Biochemist: The target is an HMA domain-containing protein from Terriglobus, possibly just one domain of it, and the binder is a nanobody.

Target sequence: MTTVDVLYHFEIAPSERSVLAIARIREVYGIRRVTLDERAKTIGLEYDATRLAEPAVRQLVRRAGVMLVDPPSPEEPLEIDDPAVAQA

Starting nanobody: QVKLEESGGGLVQAGGSLRLSCAASGRTSSIYLMGWFRQTPGKERELVAAIFSRSGNTHYADSVKGRFTISRDNAKSTVYLQMNSLKPEDTAVYYCAALLFRGGSDYWGPGTQVTVSS

A model of the two together, with the target as the first chain:
């Protein structure tokens, strides 16, 4: 049995509906622990890699409504949205 | 760190009631959501009910809606699960659980057995 930890980043704090869905990820066979840190804007999962692949774990988090982003950057990356559109 | 301790389980006849309690200690201000999972042998655990610490909003599994009520005391350190109209299929180990704003090493209680006889 191989336990793996992953850390995903988000920009927008999850809603209560999403937090409930995150808590329900703990029902999934192979998920050992789920940790939410709104200050660091991260969600951590510990899972059994013999049961789950990392893309499936990431999809569980996305389906819970968490808006995942790349790890934090000191400055805004080139574009998250079209820069002409984001300049509203 | 958060420590959770369940109590109130036991043996009850079908149609009866039980009230489970979960006392949280430690860094309880970090708790976002508290609730109850249950697990029968050979099956995965199932979220039964949950309550948000700030809003007080509650959520229930479809199988317990209308029969179970989750609540929290004024100090927000103890959560209760009132279980009414109990059925044999409610027989399980009930675990108190917490989801924290920050990671913790132990967010499950040891579990309390609920047995509902026909």

Where is the site?

Structural biologist: It spans a target helix carrying Glu16 to Glu27, a strand from Arg33 to Asp37, and the loop residues Glu38 and Arg39. Numbering is sequential along each chain, not an antibody scheme. All structures and binding outcomes here are computed, not measured. Each variant is compared with the reference, the best design so far.

Biochemist: Take the nanobody's Gly103 to Asn and Tyr107 to Lys, both in CDR3.

Structural biologist: Gly103 grazes target Thr35, and Tyr107 grazes Arg32 and Arg33. Predicted affinity is about level, so the reference stays. Asn103 only brushes target Leu36 and Asp37, and Lys107 finds no steady partner.

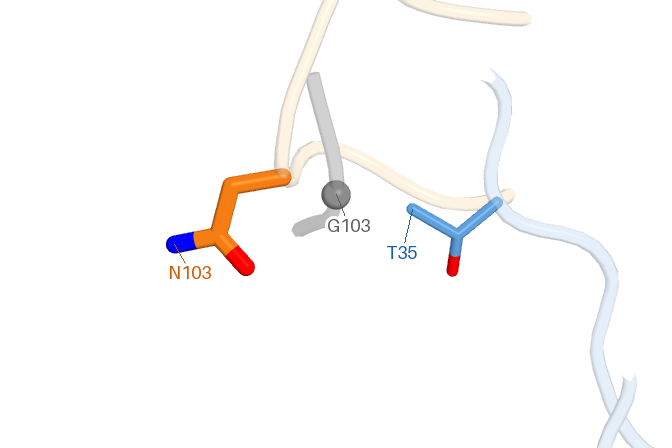
Gly103 to Asn beside Thr35, with the old side chain gray, the new one orange and target residues blue. Only one of the repeated predictions is pictured each time, with dashes for its possible hydrogen bonds; the text counts only contacts that most of the models share.

Biochemist: What about Arg102 to Phe with Gly104 to Glu?

Structural biologist: In CDR3, Arg102 lies against target Arg39, and Gly104 skims Thr35. The variant comes out ahead in the prediction and becomes the reference. Phe102 rests on Arg39, while Glu104 still only skims Thr35. Removing repulsion between two arginines plausibly helps, though the changes aren't separated.

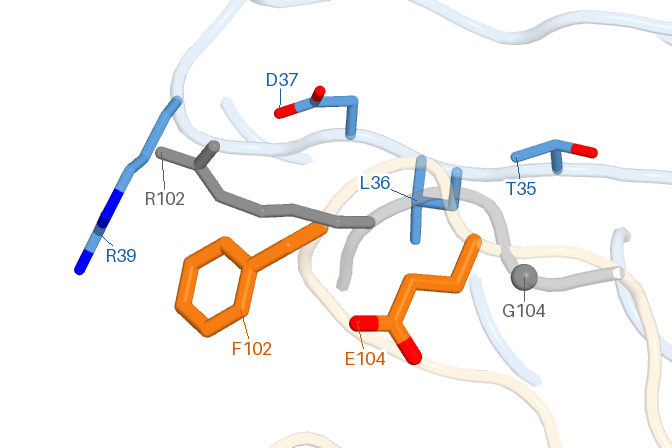
Arg102 to Phe and Gly104 to Glu, with target Thr35 through Asp37 and Arg39.

Biochemist: And Ser55 to Tyr with Asp106 to Ser?

Structural biologist: Ser55, in CDR2, hydrogen-bonds to target Glu16. Asp106, in CDR3, forms a salt bridge with Arg26 and a hydrogen bond to the Val34 backbone. Predicted affinity falls steeply, with no reliable pose. Serine cannot supply that charge, and tyrosine may be too bulky near Glu16.

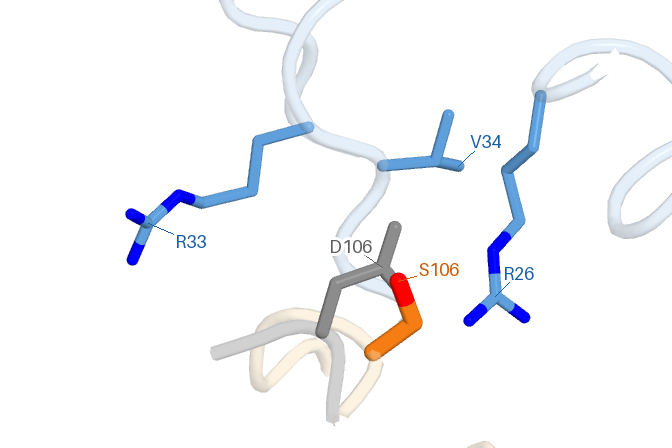
Asp106 to Ser, overlaid on the earlier pose, with target Arg26, Arg33 and Val34.

Biochemist: How about Phe101 to Ile and Gly103 to Ser?

Structural biologist: These CDR3 residues now make backbone hydrogen bonds to target Glu38 and Leu36 respectively, and Phe101 also leans on Glu38. The variant is predicted to bind worse. Both bonds disappear, leaving glancing contacts around Leu36, which suggests the loop fits the strand less closely.

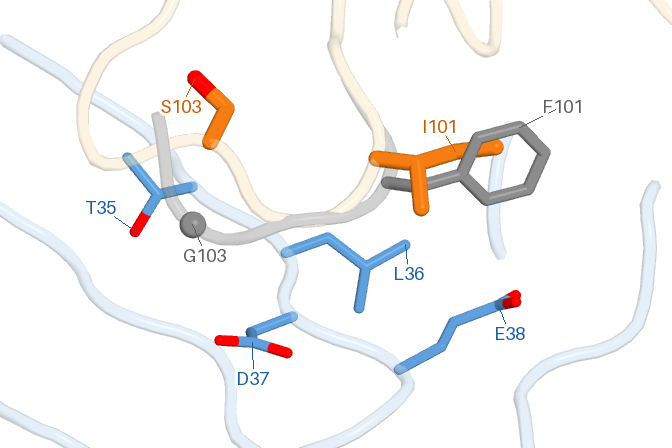
Phe101 to Ile and Gly103 to Ser, with target Thr35 through Glu38.

Biochemist: Suppose Phe102 goes to Tyr and Gly103 to Glu.

Structural biologist: Phe102 covers target Arg39, and Gly103 bonds to the Leu36 backbone. This comes out far behind in the prediction, without a dependable pose. Tyrosine adds only a hydroxyl, so I suspect glutamate crowding the strand, though either could be responsible.

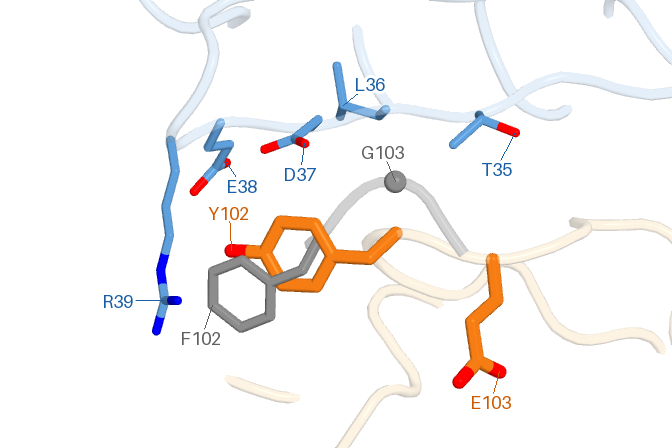
Phe102 to Tyr and Gly103 to Glu, with target Thr35 through Arg39.

Biochemist: What of Phe102 to Arg with Ser105 to Phe?

Structural biologist: Phe102 sits on target Arg39, and Ser105, also in CDR3, hydrogen-bonds to Arg33. Predicted affinity falls. Phe105 nestles between helix and strand, against target Val19, Ile22, Ala23 and Val34 through Leu36. But framework Phe37 loses target Arg26 and Glu27, and Arg102 again faces Arg39. The new packing apparently doesn't repay the shifted pose and like charges.

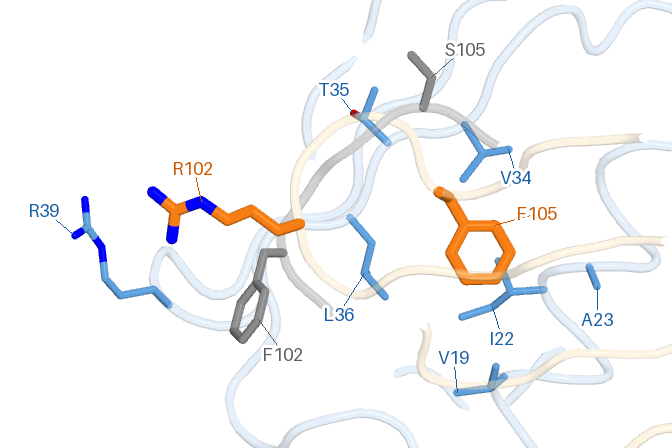
Ser105 to Phe and Phe102 to Arg, with the old binder overlaid on the new pose, near target Val19, Ile22, Ala23, Val34 through Leu36 and Arg39.

Biochemist: And Leu100 to Phe with Tyr107 to Lys?

Structural biologist: These CDR3 residues merely brush target Leu36 and Arg26 respectively. The variant is predicted to bind far better and becomes the reference. Phe100 still hardly reaches Leu36, and Lys107 has no steady contact. In CDR1, Leu33 gains target Leu20, but other contacts go, so the interface doesn't explain a gain this large.

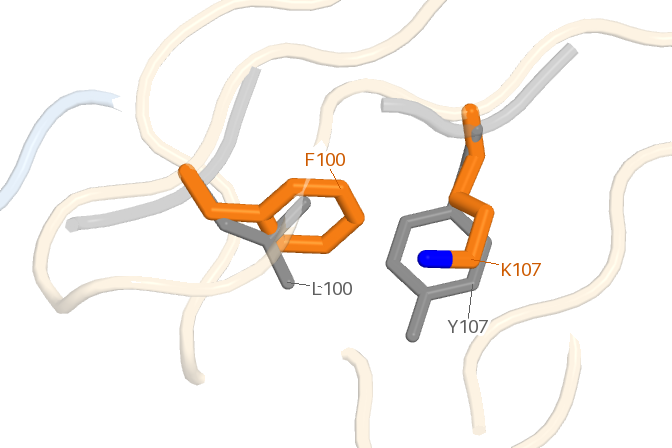
Leu100 to Phe and Tyr107 to Lys, with no target residue close enough to draw.

Biochemist: Consider Ser29 to Gly, Leu33 to Ile and Asn57 to Leu.

Structural biologist: Ser29, in CDR1, has no steady partner. Leu33 meets target Leu20, and Asn57, in CDR2, hydrogen-bonds to Glu16. Predicted affinity drops sharply, and the pose is uncertain. Leucine cannot make that hydrogen bond, and isoleucine's branching may fit Leu20 poorly.

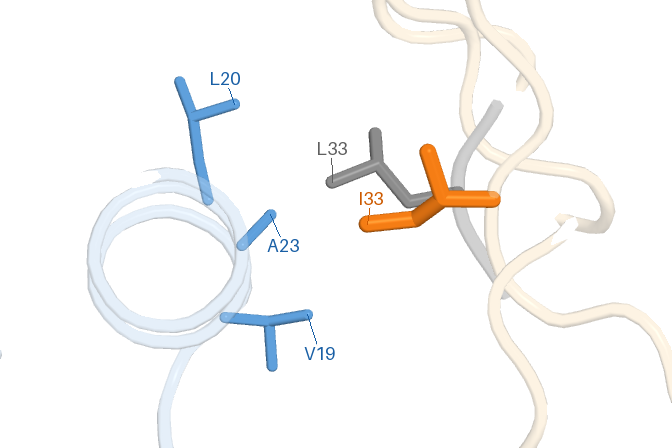
Leu33 to Ile, with target Val19, Leu20 and Ala23.

Biochemist: What about Arg54 to Gly, Phe101 to Arg and Ser105 to Ala?

Structural biologist: Arg54, in CDR2, holds nothing steadily. Phe101 bonds to the target's Glu38 backbone, and Ser105 touches Arg33 and hydrogen-bonds to Thr35. The prediction puts this variant ahead, making it the reference. Arg101 keeps the backbone bond and adds packing and a salt bridge with Glu38. Ala105 keeps only Arg33, and Gly54 makes no steady contact. The charge pair is a likely contributor, though it isn't isolated.

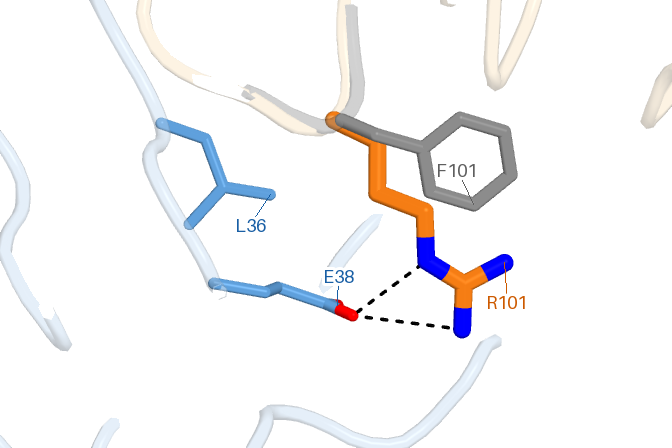
Phe101 to Arg, with target Leu36 and Glu38.

Biochemist: And Leu33 to Pro with Gly103 to Trp?

Structural biologist: Leu33 rests on target Leu20, and Gly103 pairs with the Leu36 backbone. The variant is predicted to bind much worse and has no convincing pose. Proline could distort CDR1, and tryptophan may not fit against the strand.

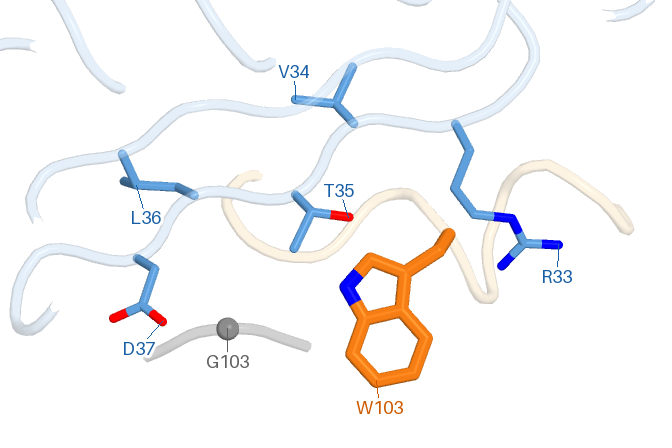
Gly103 to Trp, overlaid on the earlier pose, with target Arg33 through Asp37.

Biochemist: How do Phe52 to Arg, His59 to Met and Phe100 to Tyr fare?

Structural biologist: In CDR2, Phe52 covers target Glu16 and Val19, and His59 meets Leu20. Phe100 grazes Leu36. Together the changes come out well behind in the prediction, with no trustworthy pose. Arginine might pair with Glu16, but is probably a poor cover for nonpolar Val19.

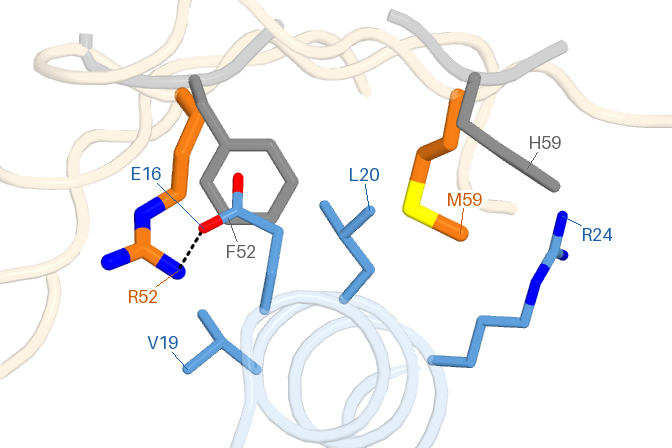
Phe52 to Arg and His59 to Met, with target Glu16, Val19, Leu20 and Arg24.

Biochemist: Take Gly103 to Leu with Ala105 to Arg.

Structural biologist: Gly103 has its backbone bond to target Leu36, and Ala105 touches Arg33. Predicted affinity falls a long way. Leu103 contacts target Asp37 but loses the backbone bond. Arg105 forms a salt bridge with target Glu46, yet sits beside positive Arg33. The lost bond and repulsion may outweigh that bridge.

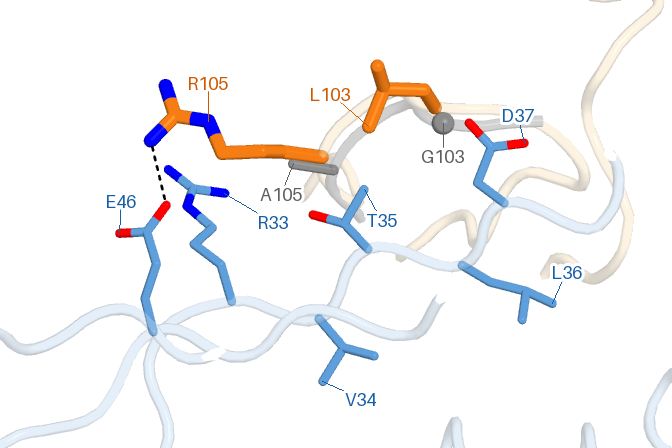
Ala105 to Arg and Gly103 to Leu, with target Arg33 through Asp37 and Glu46.

Biochemist: What about Leu33 to Lys and Asp106 to Gln?

Structural biologist: Leu33 contacts target Leu20, while Asp106 bridges to Arg26 and bonds to Val34 through both side chain and backbone. Binding is predicted to be far worse, and no pose is reliable. Lysine brings charge to a nonpolar contact, and glutamine removes it from a salt bridge, so either could hurt.

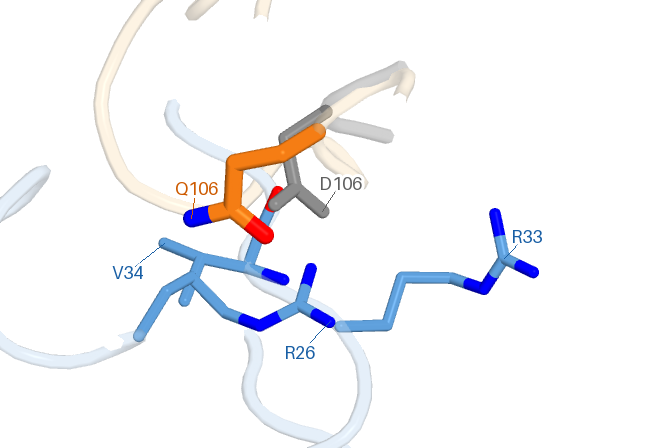
Asp106 to Gln, overlaid on the earlier pose, with target Arg26, Arg33 and Val34.

Biochemist: And Ser55 to Arg with Asp106 to Gly?

Structural biologist: Ser55 bonds to target Glu16, and Asp106 holds Arg26 and Val34. The prediction places this far behind. Arg55 finds no steady partner, despite Glu16's opposite charge. Gly106 keeps only the backbone bond to Val34, and framework Phe37 loses target Arg26. Both polar attachments seem weakened.

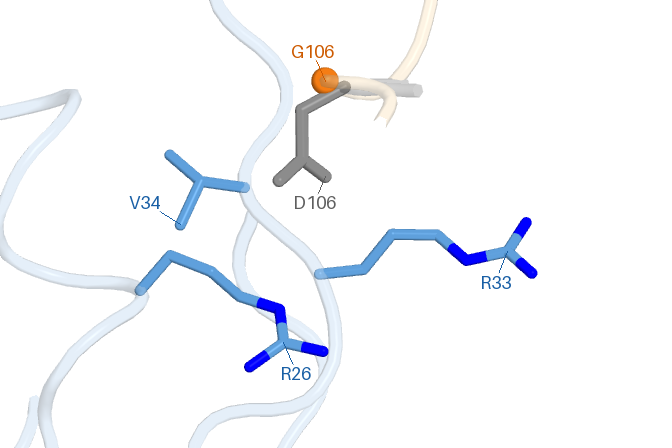
Asp106 to Gly, with target Arg26, Arg33 and Val34.

Biochemist: Suppose Tyr32 goes to His and Ala105 to Asp.

Structural biologist: Tyr32, in CDR1, spans target Val19 and Leu36, and Ala105 lies against Arg33. The variant is predicted to bind worse. Asp105 gains a salt bridge with Arg33 and a hydrogen bond to Thr35, but His32 keeps only Val19. The smaller ring may cost more than those bonds return.

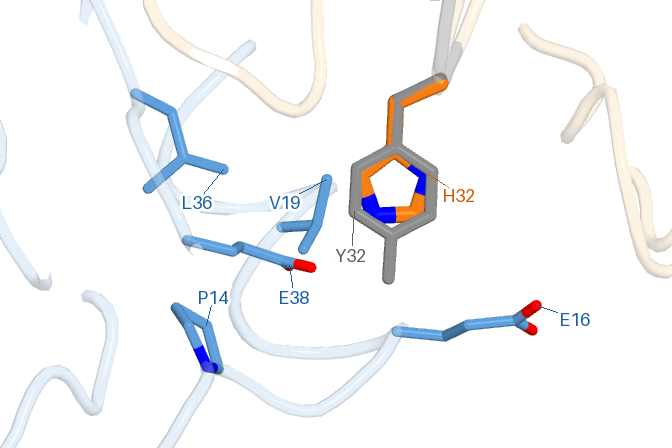
Tyr32 to His, with target Pro14, Glu16, Val19, Leu36 and Glu38.

Biochemist: How about Phe100 to Ile and Asp106 to Asn?

Structural biologist: Phe100 skims target Leu36, and Asp106 links Arg26 with Val34. Predicted affinity falls heavily. Ile100 also skims Leu36, while Asn106 touches Arg26 without the salt bridge or the Val34 bonds. Asparagine is nearly aspartate's shape, which points to charge, although Ile100 could contribute.

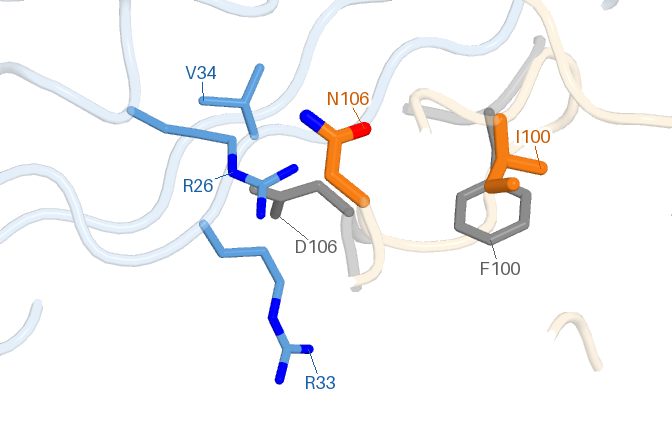
Asp106 to Asn and Phe100 to Ile, with target Arg26, Arg33 and Val34.

Biochemist: And Phe52 to Arg, Leu99 to Val and Ala105 to Ile?

Structural biologist: Phe52 lies over target Glu16 and Val19. Leu99, in CDR3, lightly touches Val19, Ile22, Ala23 and Val34, and Ala105 meets Arg33. This comes out far behind in the prediction, with no settled pose. Arg52 is again suspect, though two beta-branched residues could also reshape CDR3.

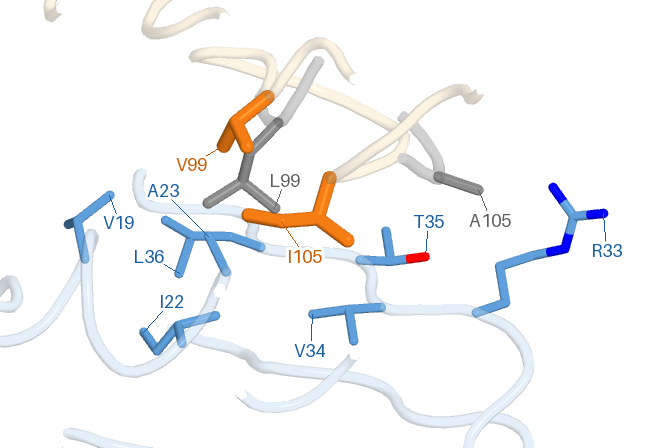
Ala105 to Ile and Leu99 to Val, overlaid on the earlier pose, with target Val19, Ile22, Ala23 and Arg33 through Leu36.

Biochemist: What of Leu33 to Pro with Asn57 to His?

Structural biologist: Leu33 sits against target Leu20, and Asn57 bonds to Glu16. Predicted binding is much worse, and the pose is unresolved. Proline may disturb the backbone, and histidine may miss asparagine's bonding geometry.

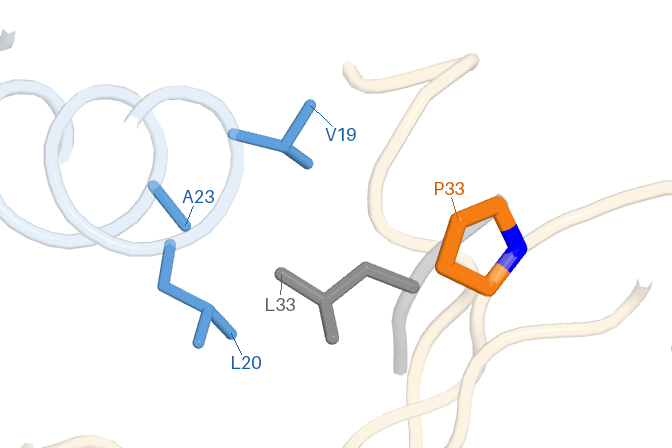
Leu33 to Pro, with target Val19, Leu20 and Ala23.

Biochemist: Which design is best overall?

Structural biologist: The one combining Arg54 to Gly, Leu100 to Phe, Phe101 to Arg, Arg102 to Phe, Gly104 to Glu, Ser105 to Ala and Tyr107 to Lys. It is predicted to bind far better than the start, with a confidently modelled interface.

Final nanobody: QVKLEESGGGLVQAGGSLRLSCAASGRTSSIYLMGWFRQTPGKERELVAAIFSGSGNTHYADSVKGRFTISRDNAKSTVYLQMNSLKPEDTAVYYCAALFRFGEADKWGPGTQVTVSS

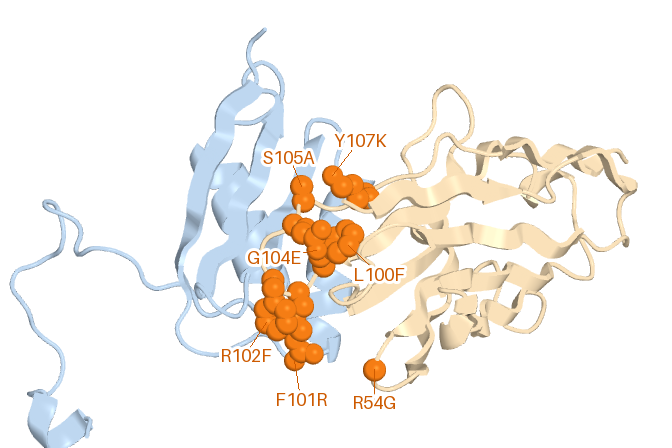
The final complex, with the target pale blue, the nanobody pale orange and side chains that differ from the start as orange spheres.

Biochemist: So what does this target want from a binder?

Structural biologist: Changes always came in groups, so single positions are inferences. Along the strand and loop, the predictions favor Asp106 against target Arg26 and Val34, Gly103 for backbone pairing with Leu36, Arg101 opposite Glu38, Phe102 over Arg39, and a small residue at 105. Phe100 and Lys107 are favored together for unclear reasons.

On the helix, they favor aromatic Tyr32 and Phe52 over target Val19, Leu33 and His59 against Leu20, and small polar Ser55 and Asn57 for Glu16. Framework Phe37, Leu47 and Trp108, never varied, cover target Arg24, Arg26 and Glu27.

They disfavor removing the charge at nanobody position 106, adding bulk at 103, replacing Leu33 or Phe52, and placing arginine at 102 or 105, beside the target's own arginines.